# Mutating a nanobody against 4a-hydroxytetrahydrobiopterin dehydratase

The target is 4a-hydroxytetrahydrobiopterin dehydratase from Acidihalobacter.

Target sequence: MSVTPPDGWTTSSAGPATWFKRFEFSDYARLRRFLDDMAALAEETGVHPDNIGFGRNYVNVTLEAQAEQDVQQGDFIQRLDRLSEQD

Starting nanobody, numbered sequentially rather than by an antibody scheme: QVQLVESGGGLVQAGGSLRLSCAVSGRRLRIYTMGWFRQAPGKEREFVATIRWYKGGTLYADSVKGRFTISRDTAKNMVFLQMNSLKIEDTALYYCAVNLFKISELTDNEDQYMYWGQGTQVTVSS

Computed backbone of the complex, before any changes:
Amino acid sequence: MSVTPPDGWTTSSAGPATWFKRFEFSDYARLRRFLDDMAALAEETGVHPDNIGFGRNYVNVTLEAQAEQDVQQGDFIQRLDRLSEQD
Amino acid sequence: QVQLVESGGGLVQAGGSLRLSCAVSGRRLRIYTMGWFRQAPGKEREFVATIRWYKGGTLYADSVKGRFTISRDTAKNMVFLQMNSLKIEDTALYYCAVNLFKISELTDNEDQYMYWGQGTQVTVSS
């Protein structure tokens, strides 16, 4: 049974399936705001990424791939993608 | 808002000890990792120690191994740095830092920490 990642996310690898996305920022202030907003979103939705890596111009997010019926994860992903597009 | 407040810094003779504390406050905190960094005058900020909040695993800079111990009180949202056998080279402004996200491995990279305190001064005299 395969689980299709959301648009813009990729499937990673061996073991339990994960979804991965790299968010890039040209402005560190925007990156900091994104991290703050992502933390608030995680608390609101109850969806906590399996791993977050970030530097001065990027944020890498790893999620456990889930069945299509996980509404809260879907909401998290959609809203996170929107946060990344805000200027 | 997340706030970090360090305390416990001061003047101490070489060979002495100090214990630093850092309290984290804010609404609905989920702490995953806390660490200590330091910055000496004219130098870049450098890693000192880090601890996984719930599992307690630690990582130390080579320059402090065996002399410094990081610990935490998960009930009080506090992290501590016990500094023994202090050297003049340990003189610095000491910062605590927190990460509110899961990470695969503990990291000495300051860019992986979300929030920082304003620091507490440690001065070691001969």
């Amino acid at each position: 049974m395969s689980v299709t990642p959301p648009d813009g996310w990729t499937t990673s690898s061996a073991g339990p399936a994960t979804w991965f996305k790299r968010f890039e920022f040209s402005d560190y202030a925007r990156l900091r705001r994104f991290l703050d907003d992502m933390a608030a979103l995680a608390e609101e939705t109850g969806v906590h990424p399996d791993n977050i890596g970030f530097g001065r111009n990027y944020v890498n997010v790893t999620l456990e791939a889930q069945a299509e019926q996980d509404v809260q994860q879907g909401d998290f992903i959609q809203r996170l993608d929107r946060l990344s597009e805000q200027d | 808002q997340v706030q970090l407040v360090e305390s416990g810094g001061g003047l101490v003779q070489a060979g002495g000890s100090l214990r630093l504390s850092c309290a984290v406050s804010g609404r609905r905190l989920r702490i995953y990792t806390m660490g200590w960094f330091r910055q000496a005058p004219g130098k870049e900020r450098e890693f000192v120690a880090t601890i996984r909040w719930y599992k307690g695993g630690t990582l130390y800079a080579d320059s402090v191994k065996g002399r410094f111990t990081i610990s935490r009180d998960t009930a009080k949202n506090m992290v501590f740095l016990q500094m023994n056998s202090l050297k003049i080279e340990d003189t610095a402004l000491y910062y605590c830092a927190v990460n509110l996200f899961k990470i695969s491995e503990l990291t000495d990279n300051e860019d992986q920490y979300m929030y920082w305190g304003q620091g507490t001064q440690v001065t070691v005299s001969s």

All structures and binding outcomes here come from computation, and none is measured.

## The nanobody's loops and the target's helix and strands

Round 1. What would you expect mutating the nanobody's tyrosine 115 to methionine to do to binding?

Result: Probably weaken it, so the starting design remains the baseline. Tyr115, in CDR3, rests against target Asp36 and hydrogen bonds to it. Methionine has no hydroxyl to offer that carboxylate, a plausible cause, though the mutant cannot be placed reliably on the target.

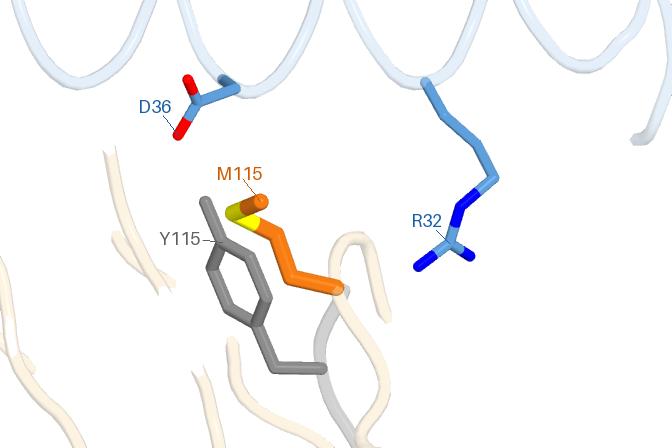
Tyrosine 115 to methionine near target Arg32 and Asp36, with the old side chain gray, the new one orange and target residues blue. These views use one predicted model apiece and draw its polar contacts as dashes; a bond that most other predictions lack is treated as absent in the text.

Round 2. What do leucine 29 to valine, isoleucine 103 to glutamine and methionine 114 to leucine do to predicted affinity?

Result: They raise it, and all three enter the baseline. In CDR3, Gln103 hydrogen bonds to the backbone of target Ile52, which isoleucine only grazes. Leu114 keeps methionine's backbone hydrogen bond to target Arg32 and its packing against Leu35 and Phe54. In CDR1, Val29 brushes target Glu43, and Arg30 gains a backbone hydrogen bond to it. No single mutation can be credited.

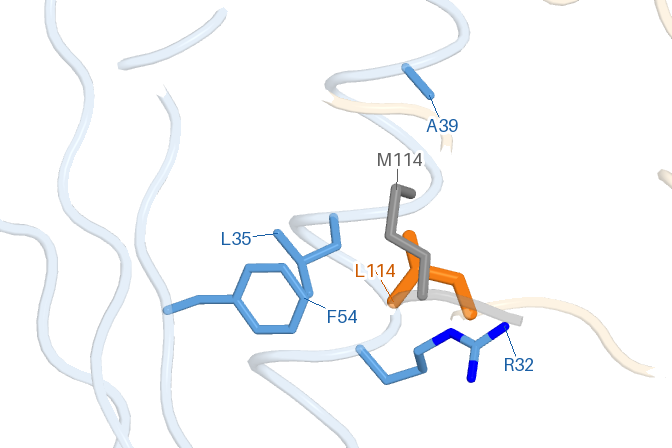
Methionine 114 to leucine beside target Arg32, Leu35, Ala39 and Phe54.

Round 3. What is the predicted effect of lysine 102 to glutamine on binding?

Result: Neutral, and the baseline stands. Both residues lie against target Asp50 and pair backbone to backbone with Ile52. Glutamine adds a hydrogen bond to the Asp50 backbone, perhaps offset by the loss of nanobody Asp111's salt bridge to target Arg56.

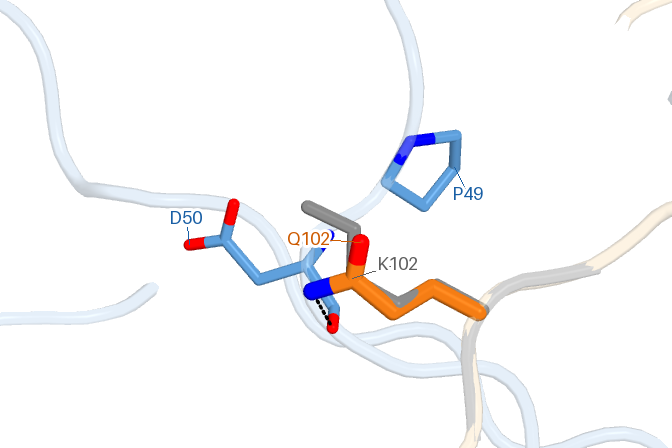
Lysine 102 to glutamine beside target Pro49 and Asp50.

Round 4. How would you expect arginine 28 to lysine, valine 29 to leucine and leucine 114 to methionine to change binding?

Result: Probably very little, so none is kept. Lys28 sits more closely against target Glu43 and Met114 makes leucine's contacts, while nanobody Arg30 loses its backbone bond to Glu43. Two mutations from round 2 are undone without evident cost, hinting that Gln103 matters more, though Lys28 clouds the comparison.

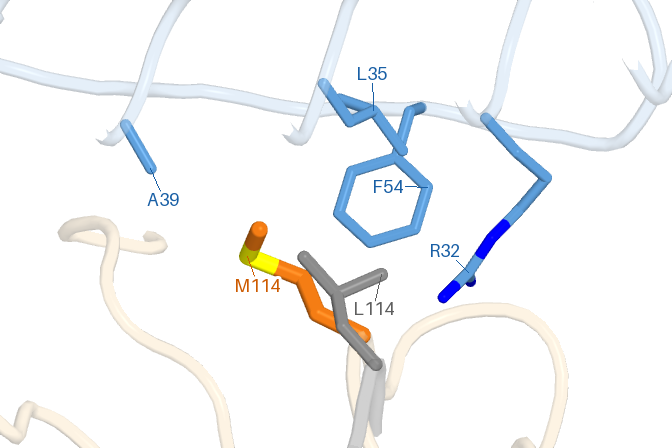
Leucine 114 to methionine beside target Arg32, Leu35, Ala39 and Phe54.

Round 5. What does lysine 102 to serine do to modelled affinity?

Result: It leaves it about the same, and lysine stays. Serine trades packing against target Asp50 for a hydrogen bond to that residue's backbone. The main-chain pairing with target Ile52 survives, which may explain why such a short side chain suffices.

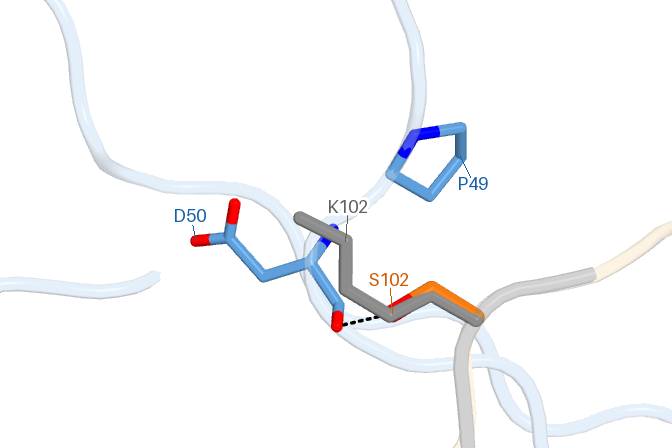
Lysine 102 to serine beside target Pro49 and Asp50.

Round 6. What is the computed effect of phenylalanine 101 to tyrosine on binding?

Result: Negative, so the baseline keeps Phe101. This CDR3 ring nestles among target Leu35, Met38, Ala39 and Ile52. A hydroxyl is likely costly to bury in that nonpolar patch, but the mutant yields no trustworthy bound structure to confirm this.

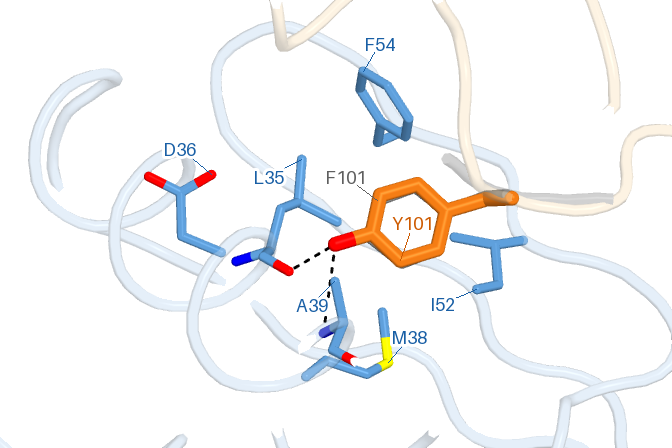
Phenylalanine 101 to tyrosine among target Leu35, Met38, Ala39, Ile52 and Phe54.

## Around target Asn51, Arg56, Ala39 and Glu43

Round 7. What would you expect tyrosine 32 to aspartate, glutamine 103 to threonine and serine 104 to leucine to do to binding?

Result: Probably nothing, and the baseline holds. The nanobody loses the hydrogen bonds from its Tyr32 to target His48 and from Gln103 to target Ile52. Leu104, however, packs against target Asn51 and bonds to it through its backbone, where serine makes only slight contact, and nanobody Phe101 reaches target Phe54. Gains and losses may cancel.

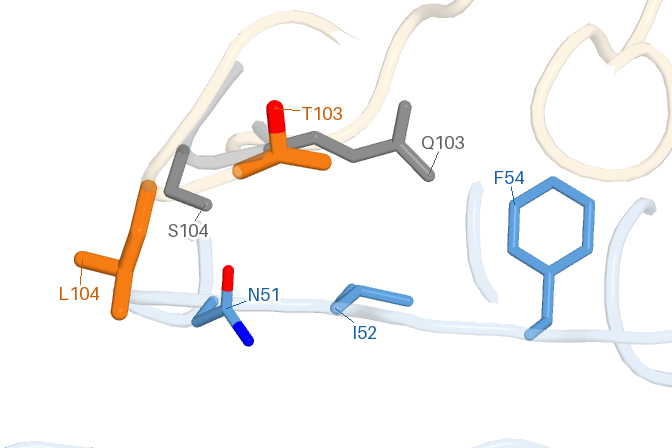
Glutamine 103 to threonine and serine 104 to leucine beside target Asn51, Ile52 and Phe54.

Round 8. What do asparagine 99 to isoleucine, leucine 100 to isoleucine and aspartate 111 to glutamate do to predicted affinity?

Result: They raise it, and these CDR3 mutations join the baseline. Ile100 settles against target Ala39, which leucine only skims. Glu111 lies against target Arg56 in place of aspartate's salt bridge, and position 99 has no lasting target contact before or after. The contacts do not reveal which change helps.

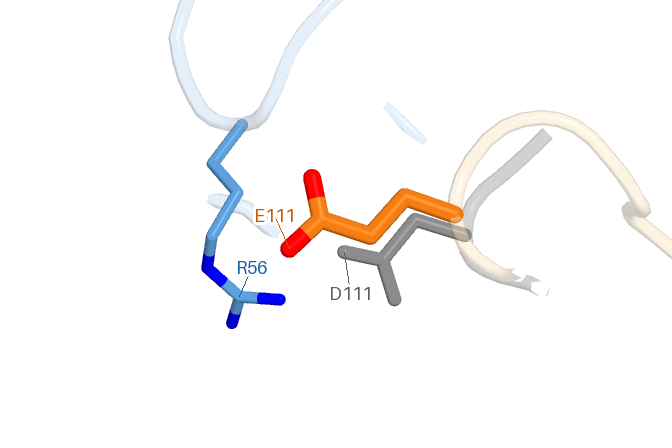
Aspartate 111 to glutamate beside target Arg56.

Round 9. What is the modelled effect on binding of arginine 28 to lysine alone?

Result: Neutral, so arginine stays. Both side chains are long and positively charged, and both only brush target Glu43.

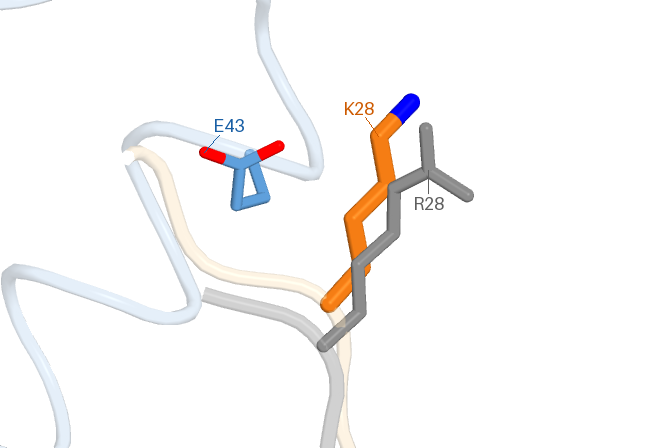
Arginine 28 to lysine beside target Glu43.

Round 10. What should we expect isoleucine 100 to valine to do to binding?

Result: Probably strengthen it, and Val100 is carried forward. One carbon smaller, valine touches target Ala39 more lightly, and nanobody Leu114 stops packing against target Phe54. These reduced contacts do not explain the gain.

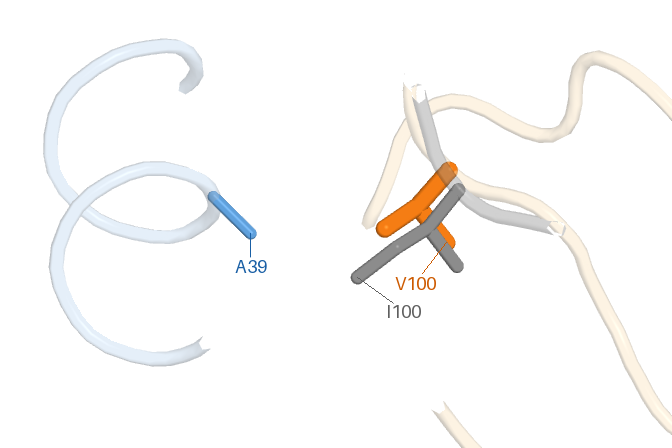
Isoleucine 100 to valine beside target Ala39.

Round 11. What does leucine 114 to isoleucine do to computed affinity?

Result: It leaves it much the same, so leucine remains. Both isomers bond to target Arg32 through the backbone and rest against Arg32 and Leu35. Isoleucine also reaches target Phe54, with no apparent benefit.

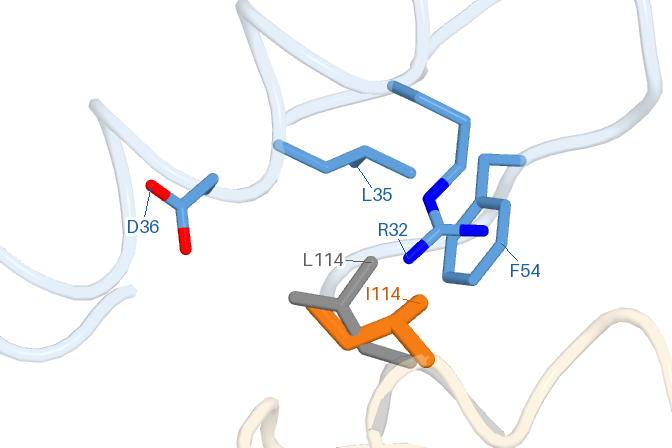
Leucine 114 to isoleucine beside target Arg32, Leu35, Asp36 and Phe54.

Round 12. What is the predicted effect of arginine 30 to serine on binding?

Result: Neutral, and the baseline is unchanged. Serine gives up arginine's packing against target His48, but keeps the backbone hydrogen bond to Glu43 and adds one from its side chain. A positive charge seems unnecessary here.

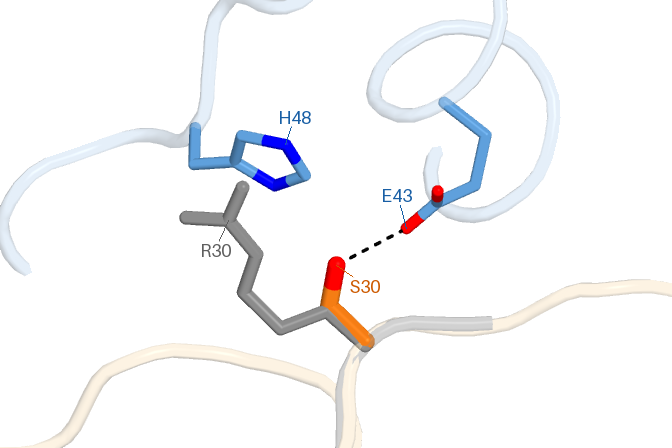
Arginine 30 to serine beside target Glu43 and His48.

## Target Asp50 and the patch around Leu35

Round 13. What would you expect valine 100 to isoleucine, lysine 102 to arginine and leucine 114 to isoleucine to do to binding?

Result: Probably weaken it greatly, so all are dropped. Arg102 adds a salt bridge to target Asp50 and a hydrogen bond to the His48 backbone, while positions 100 and 114 keep their contacts. Elsewhere, nanobody Glu111 and Gln112 lose their packing against target Arg56 and Phe54, and Arg30 swaps its backbone bond to target Glu43 for a salt bridge. Undoing round 10 probably contributes, and the bulky Arg102 may too, but it is never tried alone.

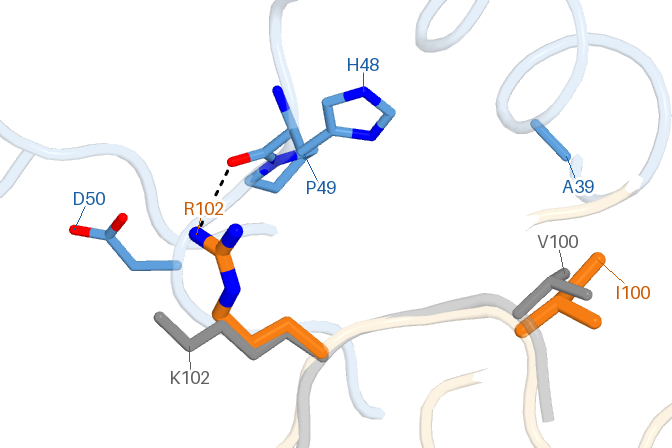
Lysine 102 to arginine and valine 100 to isoleucine near target Ala39, His48, Pro49 and Asp50.

Round 14. What do arginine 28 to lysine, phenylalanine 101 to valine and glutamine 112 to phenylalanine do to predicted affinity?

Result: They reduce it sharply and are discarded. No dependable bound arrangement emerges, so the reasons are tentative. Valine is probably too small for the patch Phe101 covers, and a phenyl ring at 112 cannot reproduce glutamine's hydrogen bond to the backbone of target Phe54. Lys28, neutral in round 9, is the least likely cause.

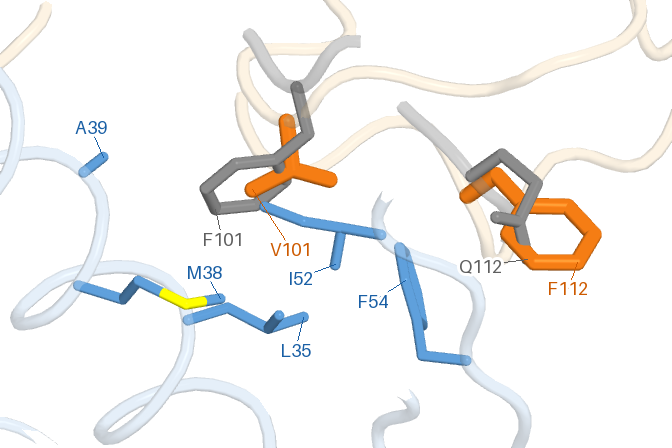
Phenylalanine 101 to valine and glutamine 112 to phenylalanine near target Leu35, Met38, Ile52 and Phe54.

Round 15. What is the computed effect on binding of arginine 28 to tryptophan, valine 29 to alanine and phenylalanine 101 to leucine?

Result: Strongly negative, and the baseline stands. Leu101 covers most of the nonpolar patch but misses target Phe54. Trp28 leans on target Ala40 and Glu43, while Ala29 loses valine's light touch on Glu43. Target Asp36 also loses its salt bridge with nanobody Arg27 and its packing with Tyr115, so either loop could be responsible.

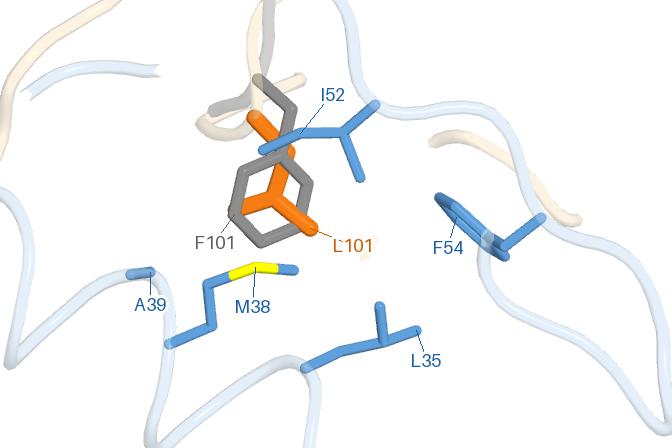
Phenylalanine 101 to leucine among target Leu35, Met38, Ala39, Ile52 and Phe54.

## CDR1 and the acidic side of the helix

Round 16. What would you expect arginine 27 to serine, serine 104 to glycine and leucine 114 to isoleucine to do to binding?

Result: Probably weaken it severely, so none is kept. Position 27 loses its salt bridge to target Asp36, and positions 104 and 114 lose their backbone bonds to target Asn51 and Arg32. The nanobody shifts, its Arg28 pairing with target Asp36 and Asp37 while its Arg30 loses its hold on Glu43 and His48. Since Ile114 is tolerated alone, the missing charge or glycine's flexibility is the likelier cause.

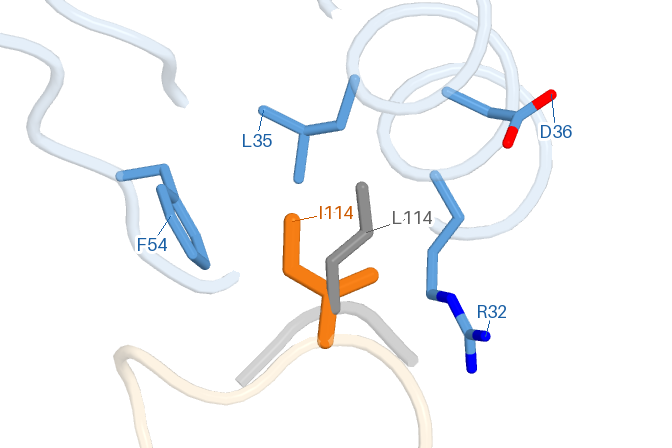
Leucine 114 to isoleucine near target Arg32, Leu35, Asp36 and Phe54.

Round 17. What does arginine 27 to proline do to modelled affinity?

Result: It reduces it, so Arg27 stays. The salt bridge to target Asp36 disappears, and nanobody Arg30 exchanges its backbone bond to target Glu43 for a salt bridge. The lost charge is a likely cause, though proline may also distort CDR1.

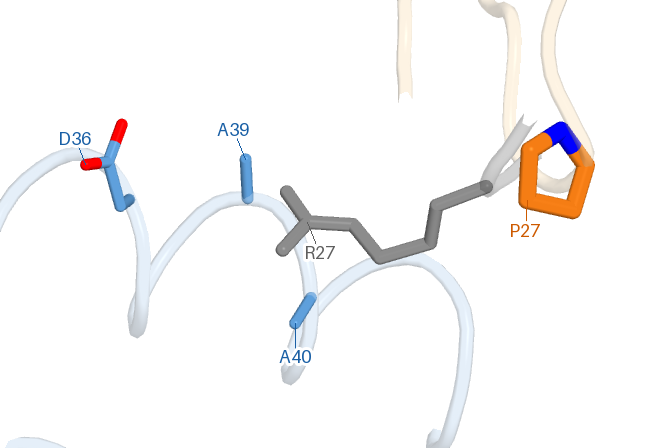
Arginine 27 to proline near target Asp36, Ala39 and Ala40.

Round 18. What is the predicted effect of arginine 28 to asparagine on binding?

Result: Negative, and the baseline keeps Arg28. Either residue only grazes target Glu43, but with asparagine, target Asp36 loses its salt bridge to nanobody Arg27 and its packing with Tyr115, as in round 15. Since lysine is tolerated, a long, positive side chain here may support those contacts indirectly.

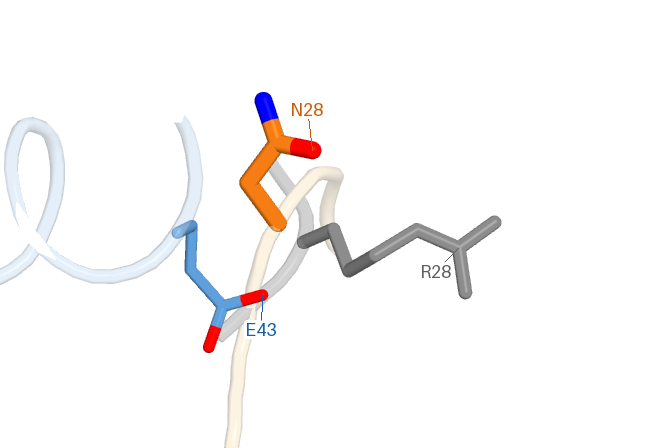
Arginine 28 to asparagine beside target Glu43.

## The whole interface

The best design is the baseline from round 10, predicted to bind far better than the start, with moderate confidence in its modelled interface. It carries Val29, Ile99, Val100, Gln103, Glu111 and Leu114.

Final sequence: QVQLVESGGGLVQAGGSLRLSCAVSGRRVRIYTMGWFRQAPGKEREFVATIRWYKGGTLYADSVKGRFTISRDTAKNMVFLQMNSLKIEDTALYYCAVIVFKQSELTDNEEQYLYWGQGTQVTVSS

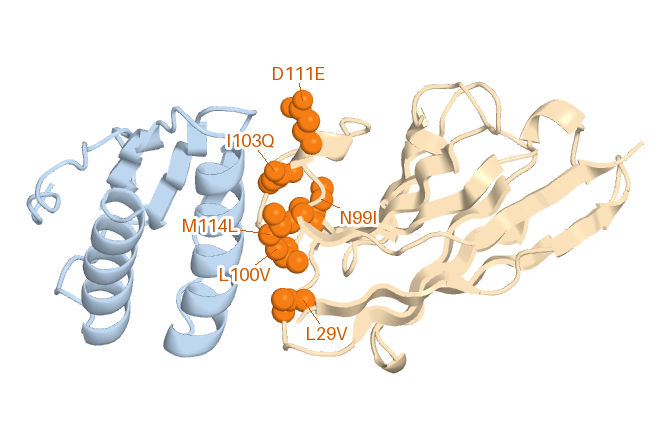
The final complex, with the target pale blue, the nanobody pale orange and side chains that differ from the start as orange spheres.

The predictions favor phenylalanine at nanobody position 101, against target Leu35, Met38, Ala39, Ile52 and Phe54. They prefer valine to isoleucine at 100 and accept a medium-sized nonpolar residue at 114. Along the target's strands, they favor hydrogen bonds from nanobody positions 102 to 104 and Gln112 to target Asn51, Ile52 and Phe54, with Glu111 forming a salt bridge to target Arg56. On the helix, target Asp36 is best served by nanobody Arg27 and Tyr115, with arginine or lysine at 28.

Serine at nanobody position 30, and serine or glutamine at 102, are tolerated with their backbone bonds intact. The predictions argue against replacing Phe101 or Tyr115, removing the positive charge at 27 or 28, or assuming that an added salt bridge means tighter binding.